Minibinder design against a nuclear transport factor 2 family protein

A phenylalanine near the start of a strand, with another two places along, marked the binding site on this nuclear transport factor 2 family protein from Hyphomicrobiales. An 87-residue minibinder laid two helices across the site. All structures and binding changes here were predicted computationally, and none was observed in an experiment.

Target: MPDLSKRSTAEVLADHLRCRIAGEVEQDIERNYAPDVVVMTAKGMKKGHAAVRDFAKMLVGHVPPGYEFPMKLIEGPFAFIEWRAREPGRSVEDGADSFVVQDGKIVFQSIHYSLQETMPG

Starting binder: DDEEEEEEDEAELRRLQRKIPEVLLAIIEAFRKNDDDDDDEEEIKATKELMEKYFKLEHEIRRVARRRRRRQRRRRDRRRRRRDRRR

The two are predicted to dock like this:
Amino acid sequence: MPDLSKRSTAEVLADHLRCRIAGEVEQDIERNYAPDVVVMTAKGMKKGHAAVRDFAKMLVGHVPPGYEFPMKLIEGPFAFIEWRAREPGRSVEDGADSFVVQDGKIVFQSIHYSLQETMPG
Amino acid sequence: DDEEEEEEDEAELRRLQRKIPEVLLAIIEAFRKNDDDDDDEEEIKATKELMEKYFKLEHEIRRVARRRRRRQRRRRDRRRRRRDRRR
Repeated sequence: MPDLSKRSTAEVLADHLRCRIAGEVEQDIERNYAPDVVVMTAKGMKKGHAAVRDFAKMLVGHVPPGYEFPMKLIEGPFAFIEWRAREPGRSVEDGADSFVVQDGKIVFQSIHYSLQETMPG
Repeated sequence: DDEEEEEEDEAELRRLQRKIPEVLLAIIEAFRKNDDDDDDEEEIKATKELMEKYFKLEHEIRRVARRRRRRQRRRRDRRRRRRDRRR
């Protein structure tokens, strides 16, 4: 069994994004999130795997499929991404997440985005 | 010149990114300390102020990182054009 606690910040981010693109929510949580992770959004903060799961479900319901990641930055334990998701009539152009990784697990994540809808002609 | 501007952007990004862990640690500690049933208005206000500080830093990181990426793309394009002309 690979020792997930030894992964670099870059390795954890890559695995998280793979899971996120593939829709593998439970695998993502098990592999990449600390049990006491803090998740921060514009609405506030929650903690724990249940919070991650609830947030992941909200993303699936609100965000178009087909993630793109035009920017990724990593410095020490900190990772930052910009992301987009597009479909006809709906898009997210301004997605942004920050992560803090400790011992091969995400201990903090912030995420915010705006859903944009095109008015049907 | 383009190389000096890229070095300044990289240094600015590193400086901004190093500030982030301190702010995030403060947010995590504030959230974990007394968030259960505590309706203390001052504690809620302090947490919101830390969140705002974090989002301002994030905005600056995005701005500088986008500028740096544009400059890197332009330099790569100039190198490609120069090689094409010498063939």

Every mutant was made from the running best, initially the starting binder, and compared with it. All changes were in the binder.

E58D shortened a helix 2 glutamate that lay against target F80 and H112 and hydrogen-bonded to the histidine. Computed binding went down, and the mutant had no reliable placement. Aspartate may have held its charge too close to the helix to suit this partly aromatic surface.

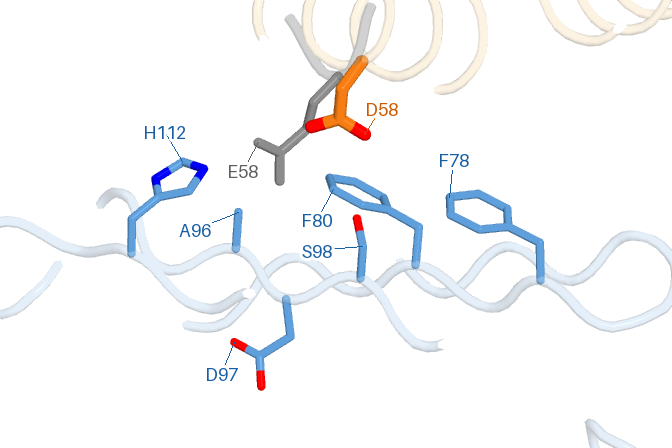
E58D overlaid on the earlier pose near target F80 and H112, with the old side chain gray, the new one orange and target residues blue. The close-ups each come from a single predicted structure, whose polar contacts are dashed; a bond that most other predictions lack is treated as absent in the text.

R18F/I28V/R32E/E58L altered E58 along with R18, which grazed target E75, I28, which rested on target F108, and R32, which formed a salt bridge with target D36. The mutant ranked lower and its position was uncertain. Repulsion between the new glutamate and D36 was one plausible cause.

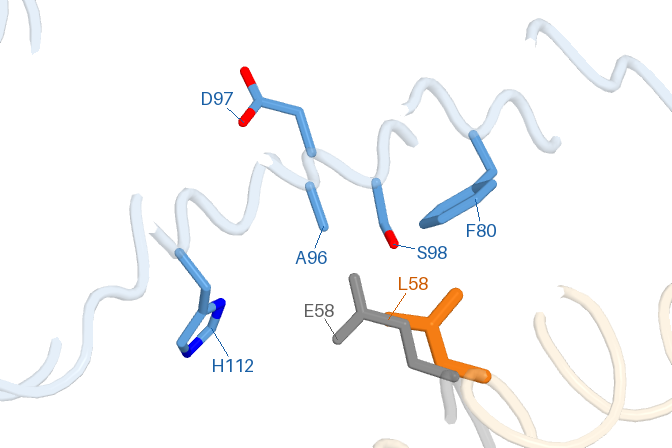
E58L near target F80, S98 and H112.

R14H replaced a helix 1 arginine that had no lasting contact with the target. Computed binding stayed level. The histidine hydrogen-bonded to target E75, apparently with little net benefit.

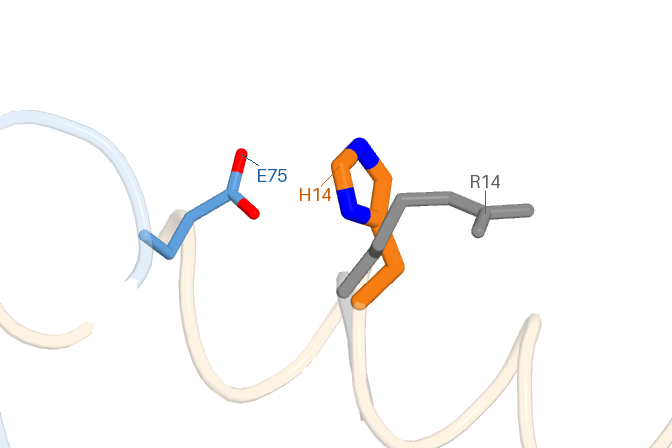
R14H beside target E75.

F31H changed the helix 1 ring lying on target V38, M45, K46 and K47. It was predicted to weaken binding, and no dependable pose emerged. The smaller, more polar histidine probably made a poor cover for this patch of hydrophobic side chains and lysine stems.

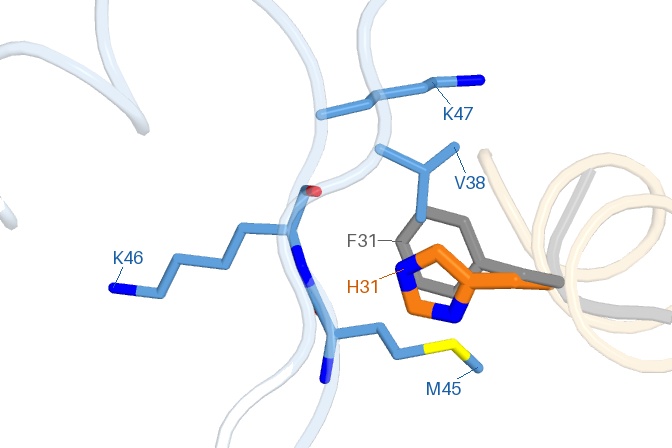
F31H overlaid on the earlier pose near target V38, M45, K46 and K47.

In L13R/R14K/L24K/F31M, the changes fell on L13, which brushed target L73, the free R14, the ring of F31, and L24, which sat against target F78, V100 and F108. Computed binding dropped, leaving the pose unresolved. Burying a lysine at 24 was likely costly, though losing the ring at 31 could also have mattered.

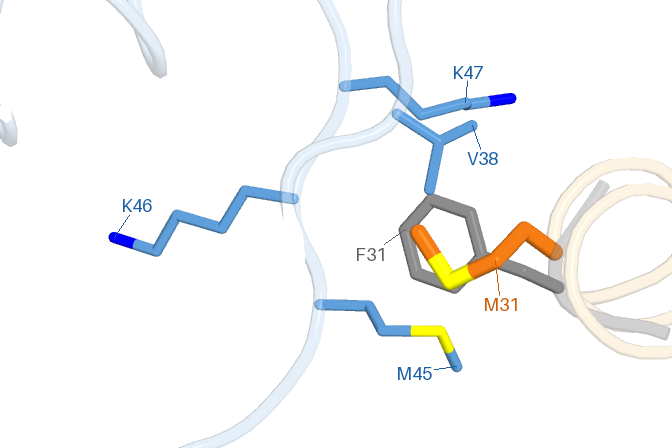
F31M near target V38, M45, K46 and K47.

R66L swapped out a helix 2 arginine that paired with target E82. This mutant ranked lower and could not be placed reliably. Leucine could not form that salt bridge, which may have helped anchor this version of the binder.

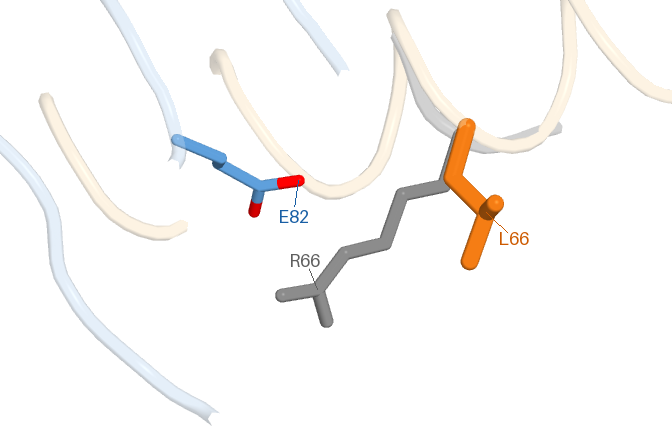
R66L overlaid on the earlier pose beside target E82.

R69Y changed an arginine at the fringe of target P70, M71 and E82. The rank held steady. Tyrosine only skimmed P70 and M71, probably too lightly to matter. Elsewhere, binder Y54 replaced I28 against target F108, and binder E58 gained hydrogen bonds to target S98 and S110 as Y54 lost its bond to S110.

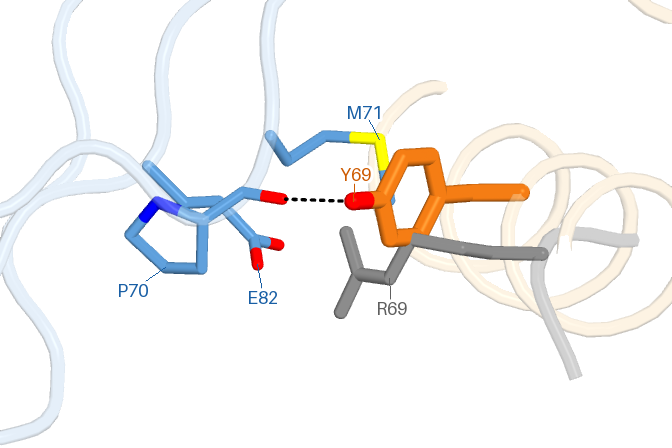
R69Y near target P70, M71 and E82.

M51V trimmed a helix 2 methionine resting on target M40. Computed binding hardly moved. Valine still reached M40, so a long side chain seemed unnecessary.

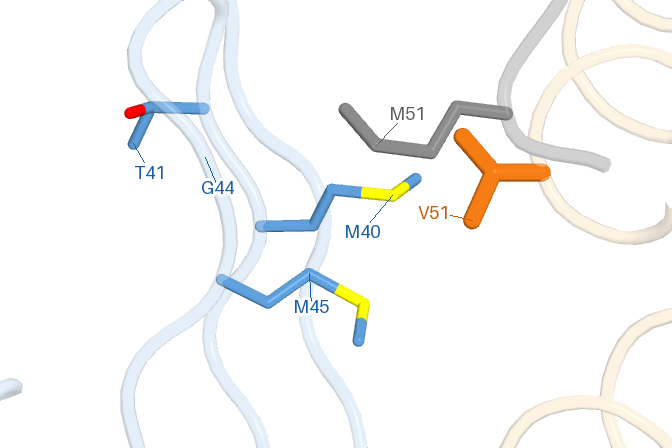
M51V near target M40 and M45.

R14M/Y54K/I61T/R62W changed the free R14 and part of helix 2. Y54 had lain on target M40 and hydrogen-bonded to S98 and S110, I61 had grazed target L73 and F80, and R62 had touched target F80 and A96 while pairing with E82. The set was predicted to weaken binding and gave no trustworthy pose. Losing either the ring or the salt bridge could have been responsible.

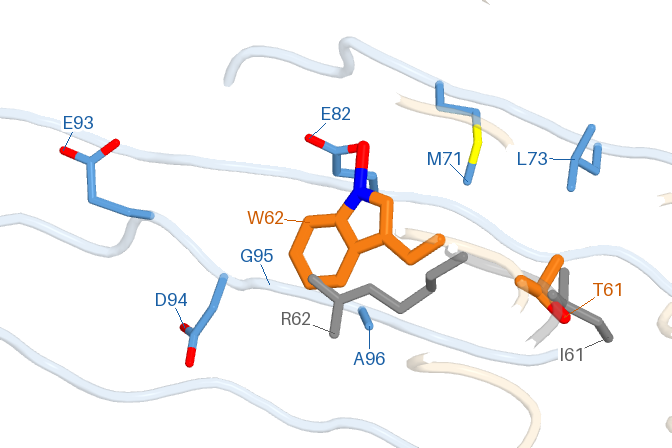
R62W and I61T near target L73, E82 and A96.

R14S put a small polar residue in place of the unengaged arginine. The mutant ranked about level. Serine found no stable partner either, and binder Q17 slipped off target E75, suggesting that this edge contributed little.

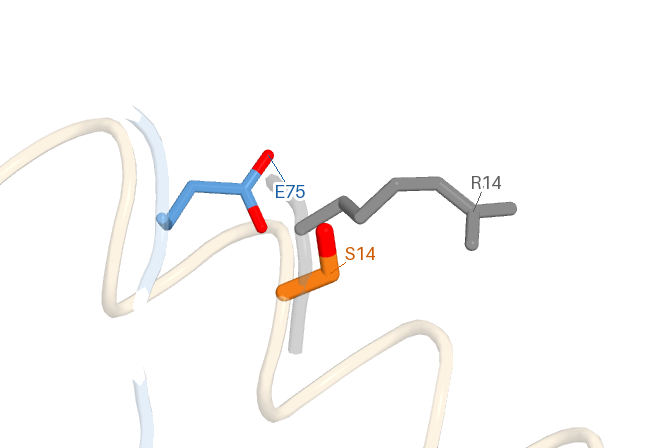
R14S near target E75.

E58S removed the carboxylate that faced target F80 and H112. It was predicted to leave binding much as it was. Serine only brushed F80, A96 and H112, while helix 1 shifted its contacts, with binder I20 moving from target F78 to F80. The hydrogen bond to H112 thus looked dispensable, and the trouble with aspartate was more likely its charge than its shortness alone.

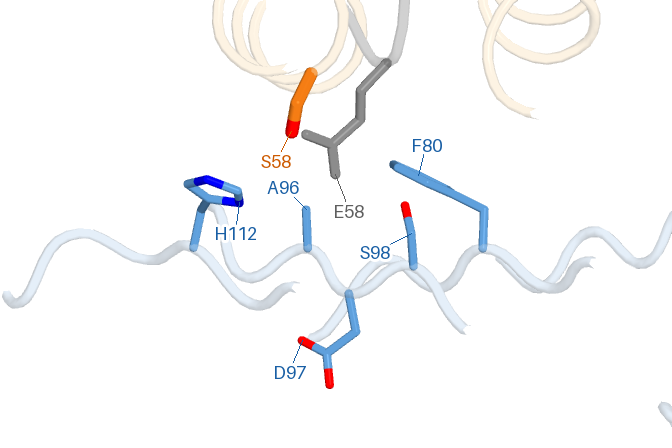
E58S near target F80, A96 and H112.

P21L replaced a helix 1 proline that made no steady contact. Computed binding went up sharply, and the mutant became the running best. Leucine settled against target P77, F78 and V100. Binder R14, I28 and I61 also gained contacts, with target E75, V100 and F78 respectively. The change probably both covered an unused hydrophobic patch and steadied the helix, since proline lacks the backbone NH needed for helical hydrogen bonding.

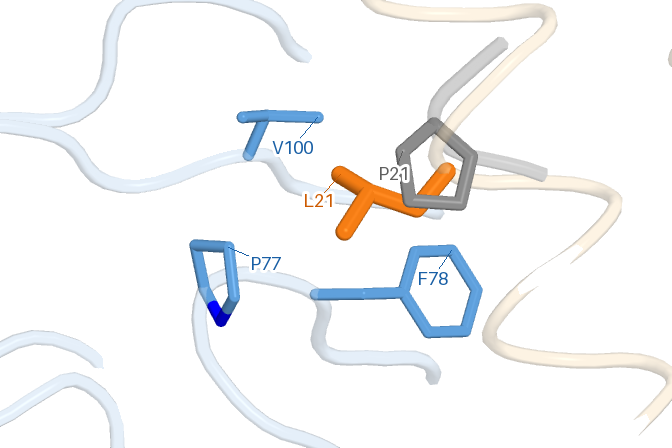
P21L near target P77, F78 and V100.

Q17M/F31Y/Y54F/F55R changed Q17, now against target L73, E75 and F78, the rings of F31 and Y54, and F55, which rested on target M40. Computed binding was essentially unchanged. M17 also reached target I74, and Y31 kept its patch while hydrogen-bonding to the backbone of target M45. F54 retained its packing without the hydroxyl bonds, R55 only grazed M40, and binder E58 left target H112 to bond with S98. Keeping rings at 31 and 54 may have been enough, although gains and losses could have cancelled.

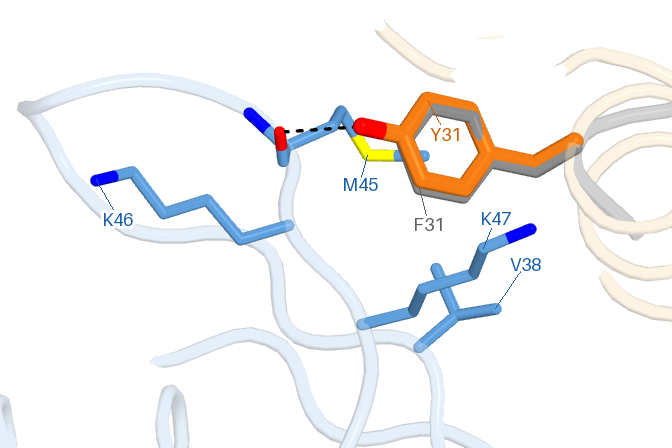
F31Y near target V38, M45, K46 and K47.

L21R/Y54I/F55H/I61V replaced the leucine on target P77, F78 and V100, both binder rings on target M40, and the isoleucine on target F78. The mutant ranked far lower, with no credible pose. A charge in the hydrophobic patch at 21 and the missing ring at 54 were the likeliest causes, but neither was tested alone.

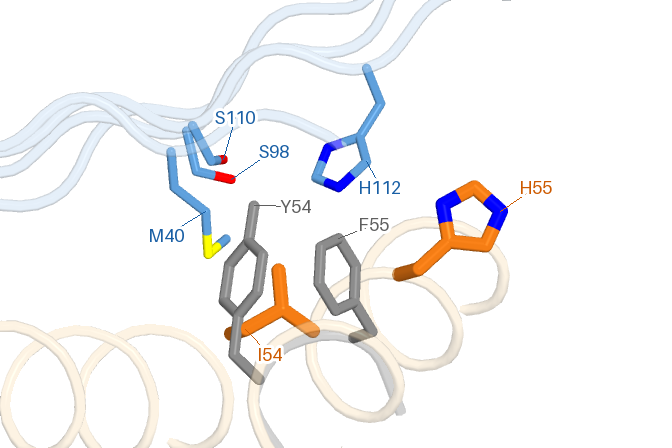
Y54I and F55H near target M40, S98, S110 and H112.

F55H/E58V/I61L/A65L altered helix 2, where these residues had touched target M40, F80 and H112, F78, and M71, respectively. It was predicted to strengthen binding and became the running best. V58, L61 and L65 all lay on target F80, both leucines reached L73, and L65 kept M71, while H55 only brushed M40. Binder R69 took over the E82 salt bridge from R66, and binder R62 bonded to the backbone of target D94. Fuller hydrophobic coverage around F80 probably explained the gain, though no single change could be credited.

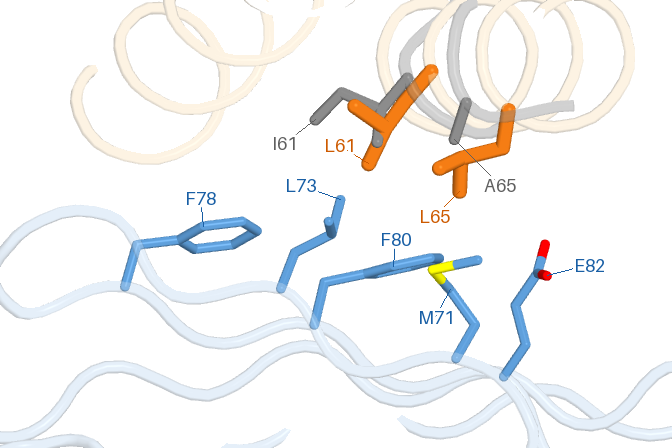
A65L and I61L near target M71, L73 and F80.

M51Q made a polar substitution at the methionine now touching target M40 and M45. Computed binding remained about the same. Glutamine kept both contacts, presumably through its similarly long side chain.

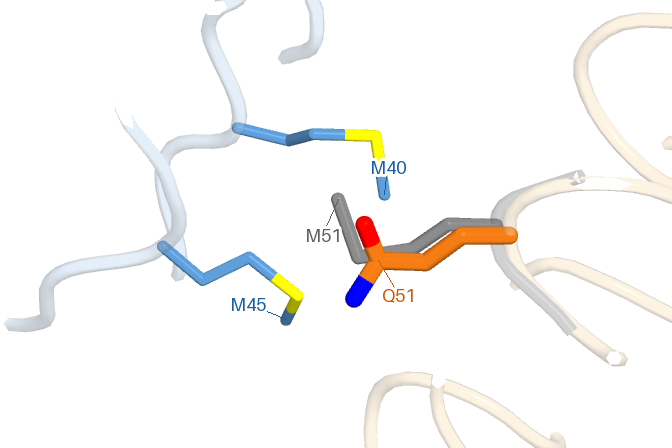
M51Q beside target M40 and M45.

R87Q changed the binder's C-terminal residue, in a loop with no stable target contact. The rank did not shift appreciably. Glutamine also stayed clear of the interface.

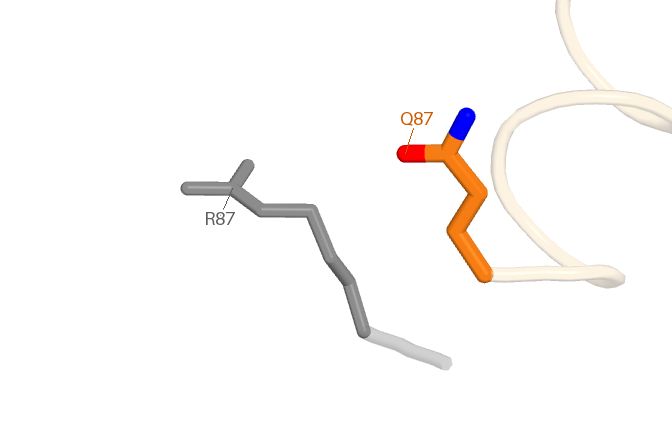
R87Q with the old binder overlaid on the new pose and no target residue close enough to show.

A30L enlarged a helix 1 alanine that did not engage the target. It was predicted to have little effect on binding. Leucine gained no contact, so the added bulk apparently had nothing to cover.

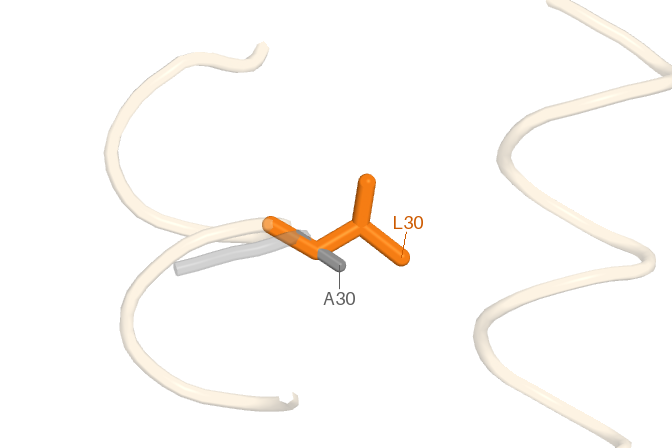
A30L, with no target residue close enough to show.

Q17M/R18P/I28M/L65V changed Q17 on target L73, E75 and F78, R18 in a salt bridge with E75, I28 on target V100 and F108, and L65 on target M71, L73 and F80. Computed binding went down. M17 kept its contacts, but P18 lost the salt bridge and binder R14 left E75. M28 traded V100 for V107, and V65 reached only M71. A proline within helix 1 and thinner coverage of F80 could each have contributed.

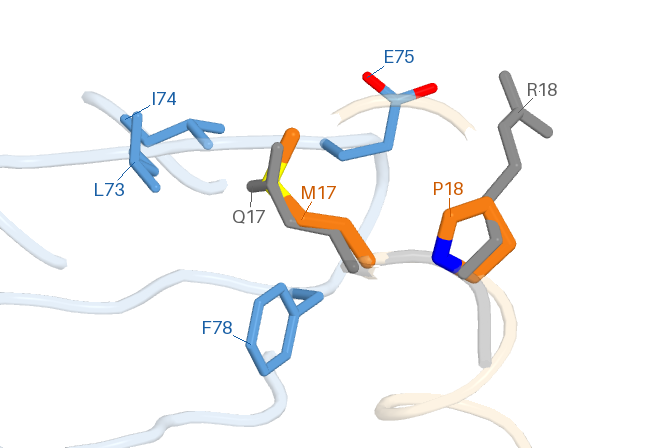
Q17M and R18P near target L73, E75 and F78.

The best design overall carried P21L/F55H/E58V/I61L/A65L. It ranked far higher than the start, and its interface was predicted with confidence.

Final binder: DDEEEEEEDEAELRRLQRKILEVLLAIIEAFRKNDDDDDDEEEIKATKELMEKYHKLVHELRRVLRRRRRRQRRRRDRRRRRRDRRR

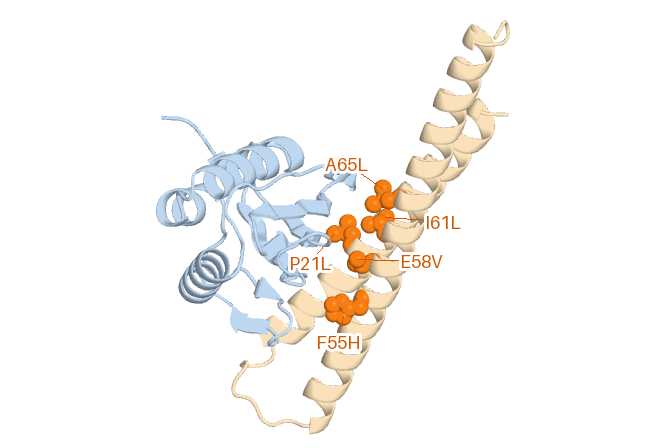
The final complex, with the target pale blue, the binder pale orange and the side chains that differ from the start as orange spheres.

The predictions favored hydrophobic coverage of target F78 and F80. On binder helix 1, this meant aliphatic residues at 20, 21, 24 and 28 over F78, V100 and F108, with leucine at 21 the clearest single gain. On helix 2, valine at 58 and leucines at 61 and 65 were favored as a group over F80, L73 and M71. Phenylalanine or tyrosine appeared to suit both position 31, against target V38 and M45 to K47, and position 54, against target M40, S98 and S110. Around the rim, the best design paired binder R18 with target E75, R32 with D36, and R62 and R69 with E82.

Binder positions 14, 30, 51 and 87 tolerated the changes tried. The predictions argued against proline within helix 1, aspartate at 58, histidine at 31, and removing an arginine paired with target E82 without a replacement. Less directly, they also disfavored charges at 21 or 24, an acid facing target D36, and losing the ring at 54.